A nanobody against an NADPH-dependent FMN reductase-like domain-containing protein

The target is an NADPH-dependent FMN reductase-like domain-containing protein.

Target sequence: MLIYIIVGSVREGRTAIKVANWVFDYLKQHHQSSIQVELIDLKEWNLALFAGSHPPATGIYDLPKQQAWADKIAQAHAFILISPEYNHGYSPALKNALDYLGKEWKNKPVAFIGYGSTNGSRSISQIRQVTSSLDMIDPNAVIEIRDIFKRNKEDKFEPNEFEIKALDGMVEKLKKYAIN

Starting nanobody, numbered sequentially along the chain: QVQLVESGGGLVQPGGSLRLSCVASGFTSSIFSVDSMGWFRQAPGKEREGLSRIGNVGVEKTSYSDSVKGRFTISRDNAKNTVYLQMNSLKPEDTAVYYCARLHTFSDWGPRNAYWGQGTQVTVSS

Predicted starting complex, target first:
């Protein structure tokens, strides 16, 4: 089973990459017998704002990078979306990446990790409306990180015991619904 | 299962050139094109160091370490599932085992964040 960890923030100094590195390293160390994980960094992908002439639901992908993004997303069986809360919402880069495609998301389980104001609860609530419209499977696997600035020291995010336990549970929920 | 196989190493005189190849198997060509790739080397008694990396079709970037910039060139042929390292102006200090790697991301390319090939020996000696 291949899980993509999507880094949903692209700004300089973003905390999302540190959270994503923790998730990646932990899953690779503790779940490697049952899952494969990849980090997907939207900052590297640098997807232009969606301006396609066809709705992505048609499967007609004519934007630069759109087919490459489709080919990348098609390989995954499940997703972990990591996003800060921005202005009561979520990252515009994540919205754009989701909007680029249609069928490649369909029937795949998705989990959410949020942080920032309200521990990311409002951003996750809004992302869930989008993933529901894309026919993704939502097993209610969520981590809302408290006190992010107390755990974001030097170059690393430092999880607490509750977040570690929640991540183990998140993987089990994704495994339940992923088609291998 | 992805496998990476390096070739093109050997013995060369100082100032000489070599072209390394790395063939990936277990991919379709469309899958290979969406992966970032890199070249690393390890000299005896030293840690593995990153030399060069090339982004996937979505990233479209190359990067080089200061020790090889201007002398080495990375390229890829996605139709052949192959990445190349053209090495020019070789020095004795370039003697090492050279590894091809599949990178998790283009921007974070430490040795422990890559999937490795078996390596090919390059020896630069008169």
């Amino acid at each position: 089973m291949l899980i993509y960890i999507i880094v949903g923030s692209v700004r300089e100094g973003r905390t999302a990459i540190k959270v994503a590195n923790w998730v990646f390293d932990y899953l690779k160390q503790h779940h490697q017998s049952s899952i494969q994980v990849e980090l997907i960094d939207l900052k590297e992908w640098n997807l232009a704002l969606f301006a396609g002439s066809h709705p992505p639901a048609t499967g007609i992908y004519d934007l630069p990078k759109q087919q490459a993004w489709a080919d990348k997303i098609a390989q995954a069986h499940a997703f972990i979306l990591i996003s800060p809360e921005y202005n009561h919402g979520y990252s515009p880069a994540l919205k754009n990446a989701l909007d680029y495609l249609g069928k490649e998301w369909k029937n795949k389980p998705v989990a959410f990790i949020g942080y920032g104001s309200t521990n990311g609860s409002r951003s996750i609530s809004q992302i869930r409306q989008v993933t529901s419209s894309l026919d993704m499977i939502d097993p209610n696997a969520v981590i809302e990180i408290r006190d992010i600035f107390k755990r974001n020291k030097e170059d690393k995010f430092e999880p607490n015991e509750f977040e570690i336990k929640a991540l183990d549970g998140m993987v089990e929920k994704l495994k339940k619904y992923a088609i291998n | 299962q992805v496998q990476l196989v390096e070739s093109g190493g050997g013995l060369v005189q100082p100032g000489g050139s070599l072209r390394l190849s790395c063939v990936a198997s277990g991919f379709t060509s469309s899958i290979f094109s969406v992966d970032s790739m890199g070249w690393f080397r390890q000299a005896p008694g030293k840690e593995r160091e990153g030399l060069s990396r090339i982004g996937n079709v979505g990233v479209e970037k190359t990067s080089y370490s200061d020790s090889v910039k201007g002398r080495f060139t990375i390229s890829r042929d996605n139709a052949k599932n192959t990445v190349y390292l053209q090495m020019n102006s070789l020095k004795p200090e370039d003697t090492a085992v050279y590894y091809c790697a599949r990178l998790h991301t283009f921007s974070d390319w430490g040795p422990r964040n890559a999937y490795w090939g078996q390596g090919t020996q390059v020896t630069v000696s008169s």

Every structure and every effect on binding described here comes from computation, not from experiment.

The first trial makes the mutation H104->N in the binder's CDR3. The predicted affinity of this variant, set against the starting design, comes out about even. Neither molecule can be placed reliably on the target, so there are no contacts to compare. The starting design remains the baseline, the design on which the next trial is built.

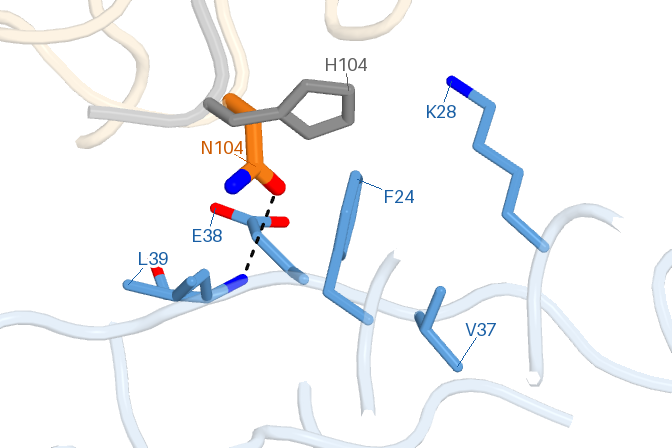
H104->N near target F24, E38 and L39, with the old side chain in gray, the new one in orange and the target's residues in blue. Dashes in these pictures mark polar contacts in a single prediction; the text goes by what most predictions agree on, which may be fewer bonds.

Consider next G58->A, in CDR2. It helps predicted binding greatly. The nanobody now settles into a defined position, with A58 resting against target W45 and K65 and its backbone forming a hydrogen bond to K65. Alanine adds only a methyl group, but that is a suitable partner for a tryptophan ring and the hydrocarbon stem of a lysine. It also restricts the backbone more than glycine does, which may steady the loop. This variant becomes the baseline.

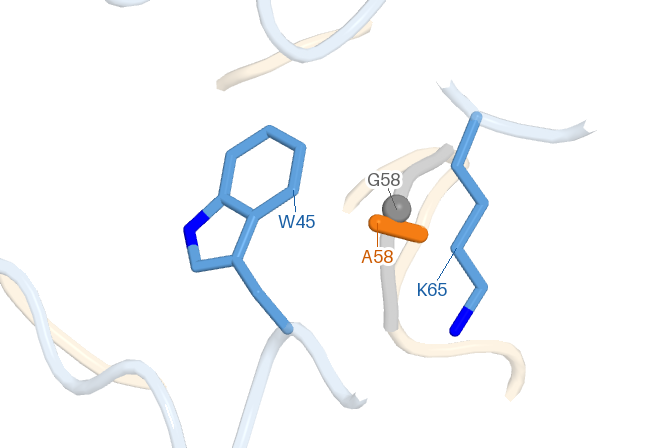
G58->A with target W45 and K65.

If V57->T + S107->D + R112->H + Y115->F is applied to the binder, binding is expected to fall sharply. In the baseline, V57 of CDR2 only grazes target A68. In CDR3, the backbone of S107 hydrogen bonds to target E44, and Y115 to the backbone of target V37. Binder R112 is more deeply engaged: it forms a salt bridge with target D25, lies against F24 and D25, and hydrogen bonds to N21 and, through its backbone, to K28.

The variant has no dependable placement, so its contacts are unknown. Removing a positive charge beside target D25 and adding a negative one near target E44 are both plausible costs, but the trial cannot separate the mutations. None is kept.

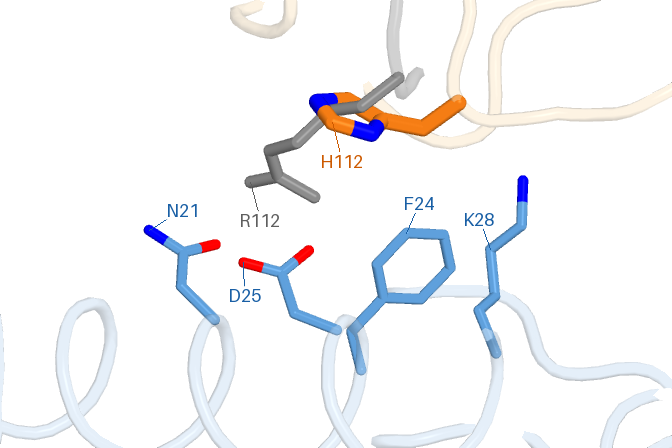
R112->H, one of this trial's mutations, with target N21, F24, D25 and K28.

For S36->A + F106->Y + R112->H + Y115->F, the computed verdict is detrimental. Binder position 36, in CDR1, makes no lasting contact as either residue, and position 106, in CDR3, keeps its backbone hydrogen bond to target E44. H112 still meets target F24 and K28, but histidine is shorter than arginine and mostly uncharged, and the links to D25 and N21 disappear. F115, lacking the tyrosine hydroxyl, gives up the bond to target V37 and merely brushes Q36. These lost polar contacts probably contribute, although no single mutation is isolated. The baseline stands.

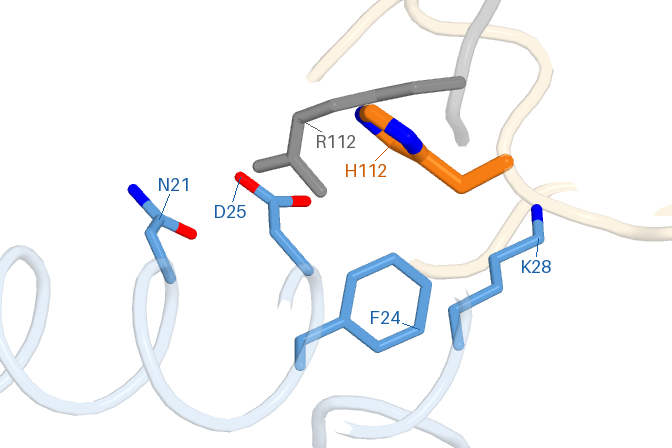
Target N21, F24, D25 and K28 around the R112->H mutation of this set.

The modelled affinity of the S36->R variant comes out behind that of the baseline. Where serine has no steady partner, arginine reaches target E38 and E44 and forms salt bridges with them. It also comes close to the positive charge of target K72. Meanwhile binder H104 loses its contact with E38, and binder S107 its backbone hydrogen bond to E44. The arginine appears to compete for acidic residues that CDR3 already uses, a reminder that a new salt bridge need not be a net gain. S36 is retained.

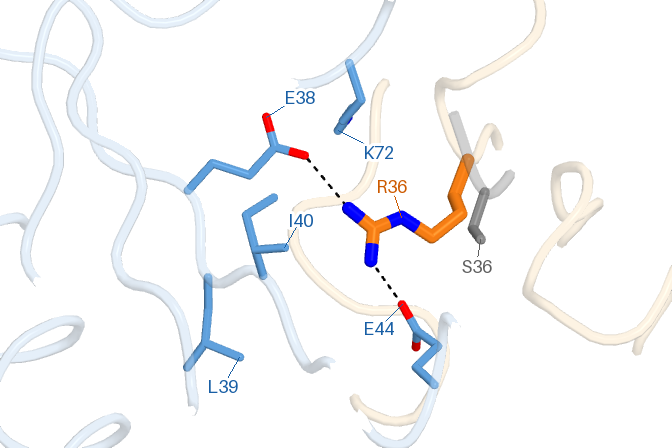
S36->R with target E38, E44 and K72.

The next trial concerns S33->R, also in CDR1. It helps predicted binding. Serine here is likewise without a steady partner, and the arginine forms a salt bridge with D71 on a target helix. This time no other contact is lost and no like charge is seen close by. The contrast with position 36 suggests that an added charge pays when it can reach its partner without disturbing its neighbours. R33 joins A58 in the baseline.

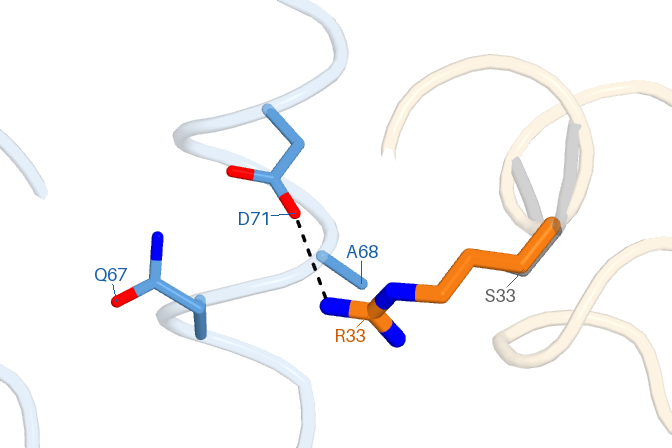
S33->R with target Q67, A68 and D71.

If H104->N is applied to this baseline, binding is predicted to stay about level. Histidine lies against target F24 and E38, whereas the smaller asparagine keeps only F24. The contact with E38 from this position seems to be worth little, or its loss is offset in a way the contacts do not show. H104 stays.

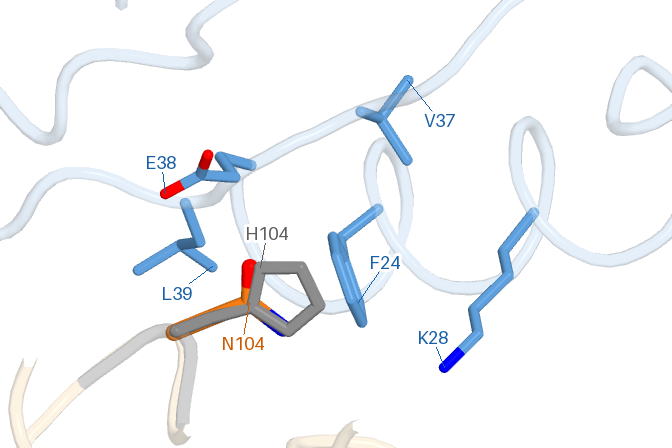
H104->N with target F24, E38 and L39.

The computed verdict on the reversion A58->G is strongly detrimental. Glycine keeps the backbone hydrogen bond to target K65 but loses the close fit against W45 and K65, and binder V34 also parts from W45. Because the hydrogen bond survives, the value of alanine probably lies in its methyl group and in the way it seats the neighbouring CDR1. The baseline keeps A58.

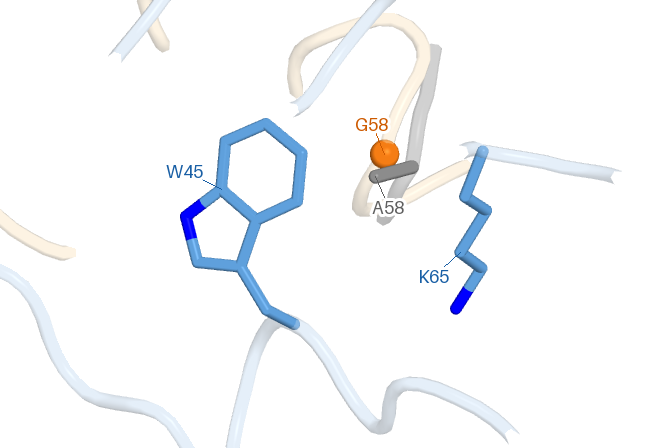
A58->G with target W45 and K65.

Set against the baseline, R33->S + H104->N comes out behind in predicted affinity. Serine at binder position 33 forfeits the salt bridge to target D71, while N104 touches target F24 and L39 in place of F24 and E38. H104->N alone makes little difference on this baseline, and S33->R alone is favorable, so the missing salt bridge is the likely cause. Neither mutation is carried forward.

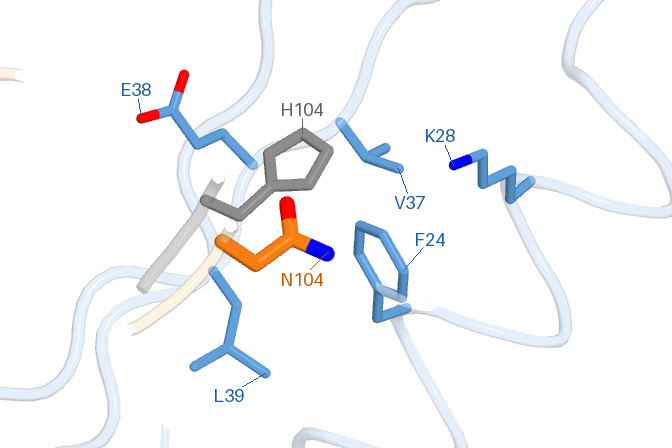
H104->N, one mutation of the pair, with target F24, E38 and L39.

Take now R112->D, in CDR3. It hurts modelled binding. The arginine's salt bridge with target D25, its hydrogen bond to N21 and its contact with F24 all go. Aspartate instead sits against target K28 and makes a backbone hydrogen bond to it, which apparently does not compensate. Like histidine before it, aspartate fails to engage D25, suggesting that this helix is best met by a long, positive side chain. R112 is retained.

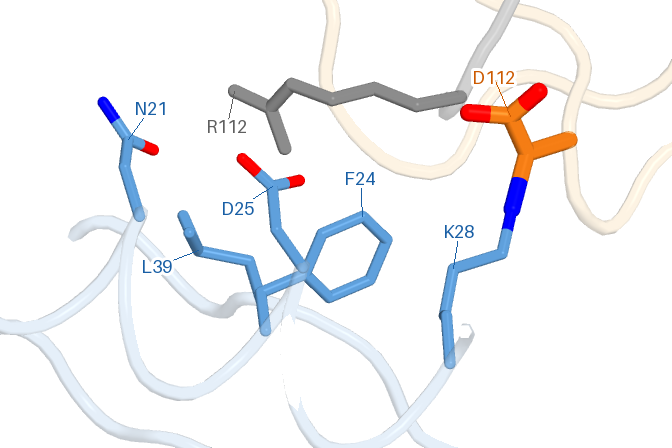
R112->D with target N21, F24, D25 and K28.

If S30->N + V34->Y is introduced into CDR1, predicted binding drops steeply. Binder position 30 loses only a glancing touch on target D71. V34, however, nestles among target W45, A68 and K72, with a backbone hydrogen bond to K72. Tyrosine keeps A68 but otherwise turns to D71, touching it and forming a hydrogen bond. At the same time binder R33 loses its salt bridge to D71, and binder I31 its contact with target Q75. A large ring in a space suited to valine may displace the loop, though the two mutations are not tested apart. Both are discarded.

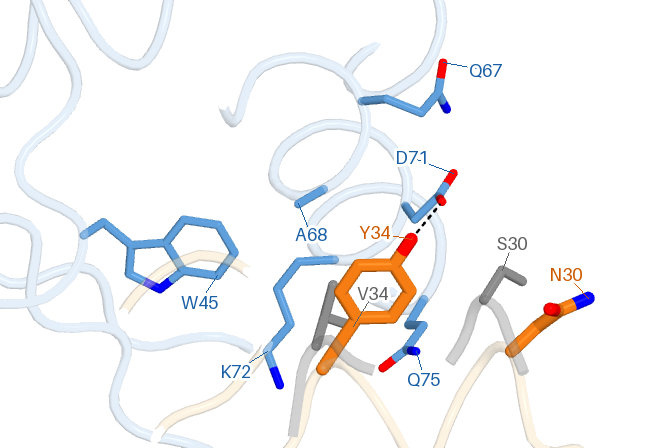
S30->N + V34->Y with target W45, A68, D71, K72 and Q75.

The S107->K variant is judged detrimental to predicted binding. This CDR3 serine hydrogen bonds to target E44 through both its backbone and its hydroxyl. Lysine might seem a natural partner for a glutamate, yet it keeps only the backbone bond and brings its charge close to target K43. Binder H104 also loses touch with target E38. A short, well-placed hydroxyl seems to serve better here than a long cation, and the baseline is unchanged.

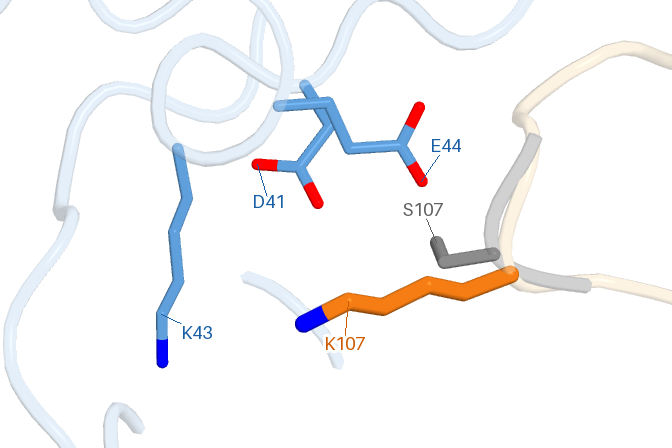
S107->K with target D41, K43 and E44.

The computed affinity of the A58->L variant comes out far behind the baseline. Alanine fits against target W45 and K65, whereas with leucine the nanobody no longer has a trustworthy position on the target. No clash can therefore be observed, but crowding is a reasonable inference. With glycine apparently too small and leucine too large, the site looks closely matched to a methyl group. A58 stays.

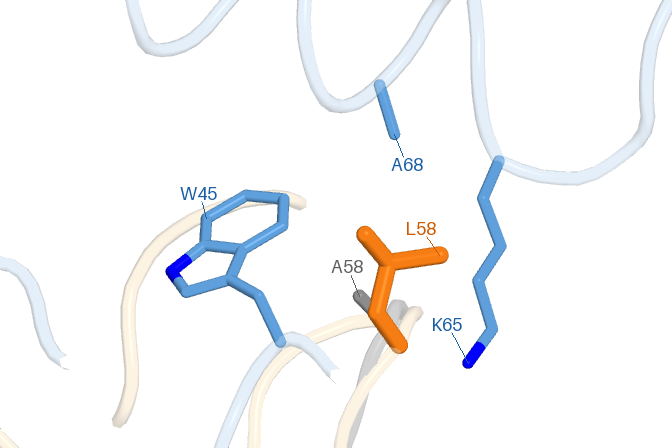
A58->L with target W45, K65 and A68.

Consider H104->N + A114->L, both in CDR3. The pair helps predicted binding. A114 makes no lasting contact, but leucine extends to target F24 and E38, the residues that H104 touches in the baseline. N104 lies against target F24 and L39 and hydrogen bonds to the backbone of L39, while binder R112 gains closer contact with target N21.

Since H104->N alone is neutral on the same baseline, the gain depends on the leucine, whether by itself or together with asparagine. Plausibly the leucine covers the aromatic ring of F24 while the small amide pairs with the target strand. Both mutations enter the baseline.

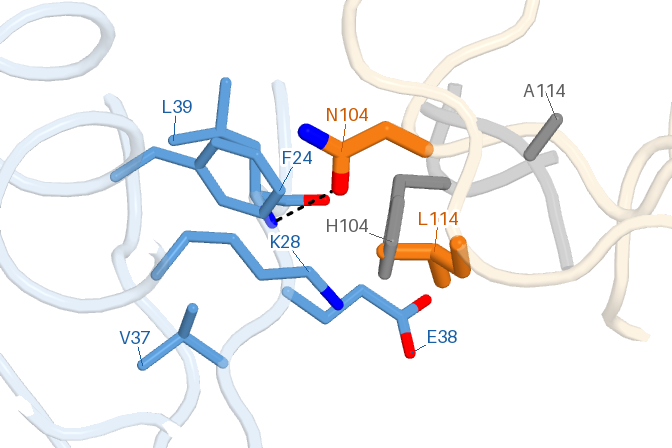
H104->N + A114->L with target F24, E38 and L39.

If S30->R + V59->I + D108->S + Y115->H is applied, binding is expected to rise. In CDR1, R30 turns a marginal contact with target D71 into close contact and a salt bridge. In CDR2, I59 rests on target E44 as valine does. In CDR3, D108 and Y115 only skim target N21 and Q36, respectively, in this baseline, and their replacements have no steady partners. Binder V34 gives up its contact with target W45 and its backbone bond to K72. The new salt bridge is the most visible gain, but credit belongs to the set as a whole, which becomes the baseline.

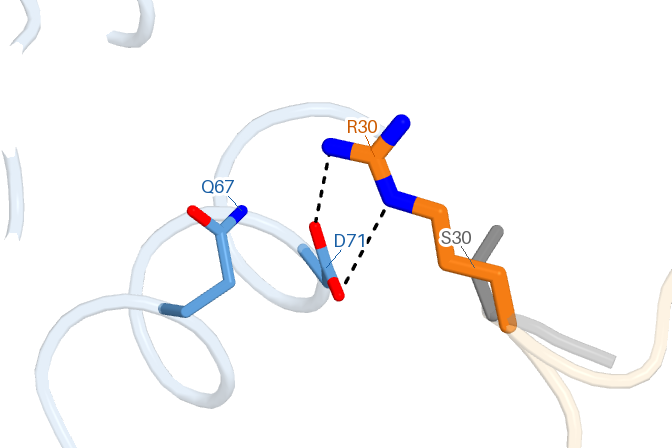
S30->R, one of this trial's mutations, with target Q67 and D71.

For N56->R, in CDR2, the predicted effect is strongly detrimental. Asparagine lies against target W45. Arginine preserves that contact and adds a hydrogen bond to the backbone of target E44, but the surrounding interface suffers. Binder A58 loses its backbone bond to target K65, binder I59 leaves E44, and binder V34 leaves D71. The longer side chain seems to be accommodated only by shifting CDR2 and CDR1. N56 is retained.

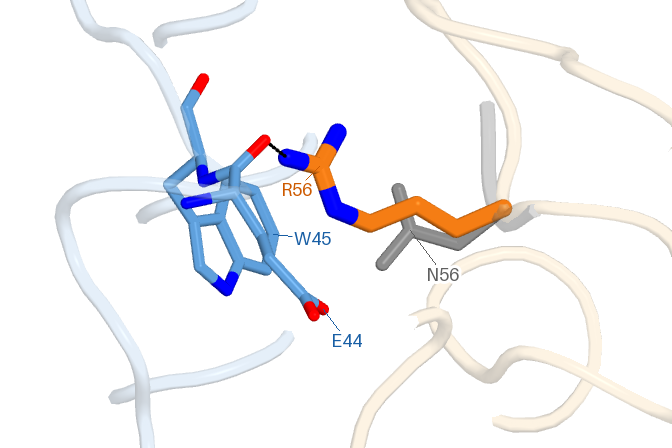
N56->R with target E44 and W45.

The best design overall carries S30->R + S33->R + G58->A + V59->I + H104->N + D108->S + A114->L + Y115->H. It is predicted to bind far better than the starting nanobody, and its interface is modelled with confidence.

Final sequence: QVQLVESGGGLVQPGGSLRLSCVASGFTSRIFRVDSMGWFRQAPGKEREGLSRIGNVAIEKTSYSDSVKGRFTISRDNAKNTVYLQMNSLKPEDTAVYYCARLNTFSSWGPRNLHWGQGTQVTVSS

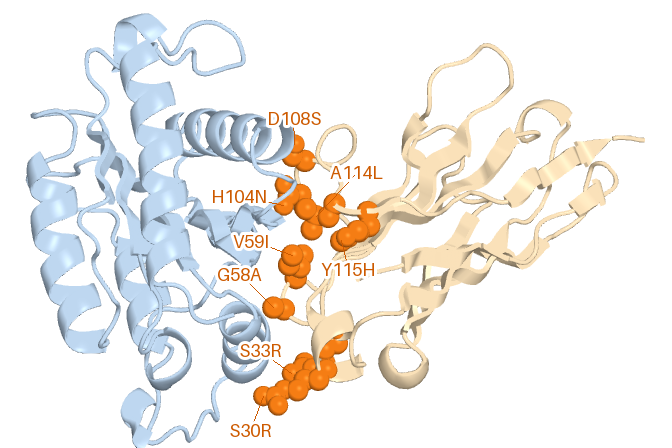
The whole final complex, with the target in pale blue, the binder in pale orange and the side chains that differ from the start as orange spheres.

Around target W45 and K65, the predictions favor a close fit by compact side chains. Alanine at binder position 58 is the clearest preference, supported by N56 against W45 and I59 against E44. Along the target helix bearing A68, D71, K72 and Q75, they favor complementary charges and modest aliphatic residues in CDR1. Binder R33 and R30 pair with D71, although only R33 is tested alone. Binder D35 pairs with K72, while V34 and I31 lie against the helix surface.

In CDR3, the predictions favor arginine at 112 for target D25 and F24, and leucine at 114 together with asparagine at 104 for F24, E38 and the backbone of L39. Target E44 is held by binder T105, the backbones of F106 and S107, and the S107 hydroxyl. Binder R102 forms a salt bridge with target E38, despite lying near K72.

The predictions disfavor glycine or leucine at binder position 58, arginine at 56, an acid at 112 and probably a large ring at 34. They also disfavor positive charge at 36 or 107, where it approaches a target lysine and unsettles existing contacts. On this surface, a new interaction tends to improve predicted binding when the fit of A58 and the established salt bridges survive it.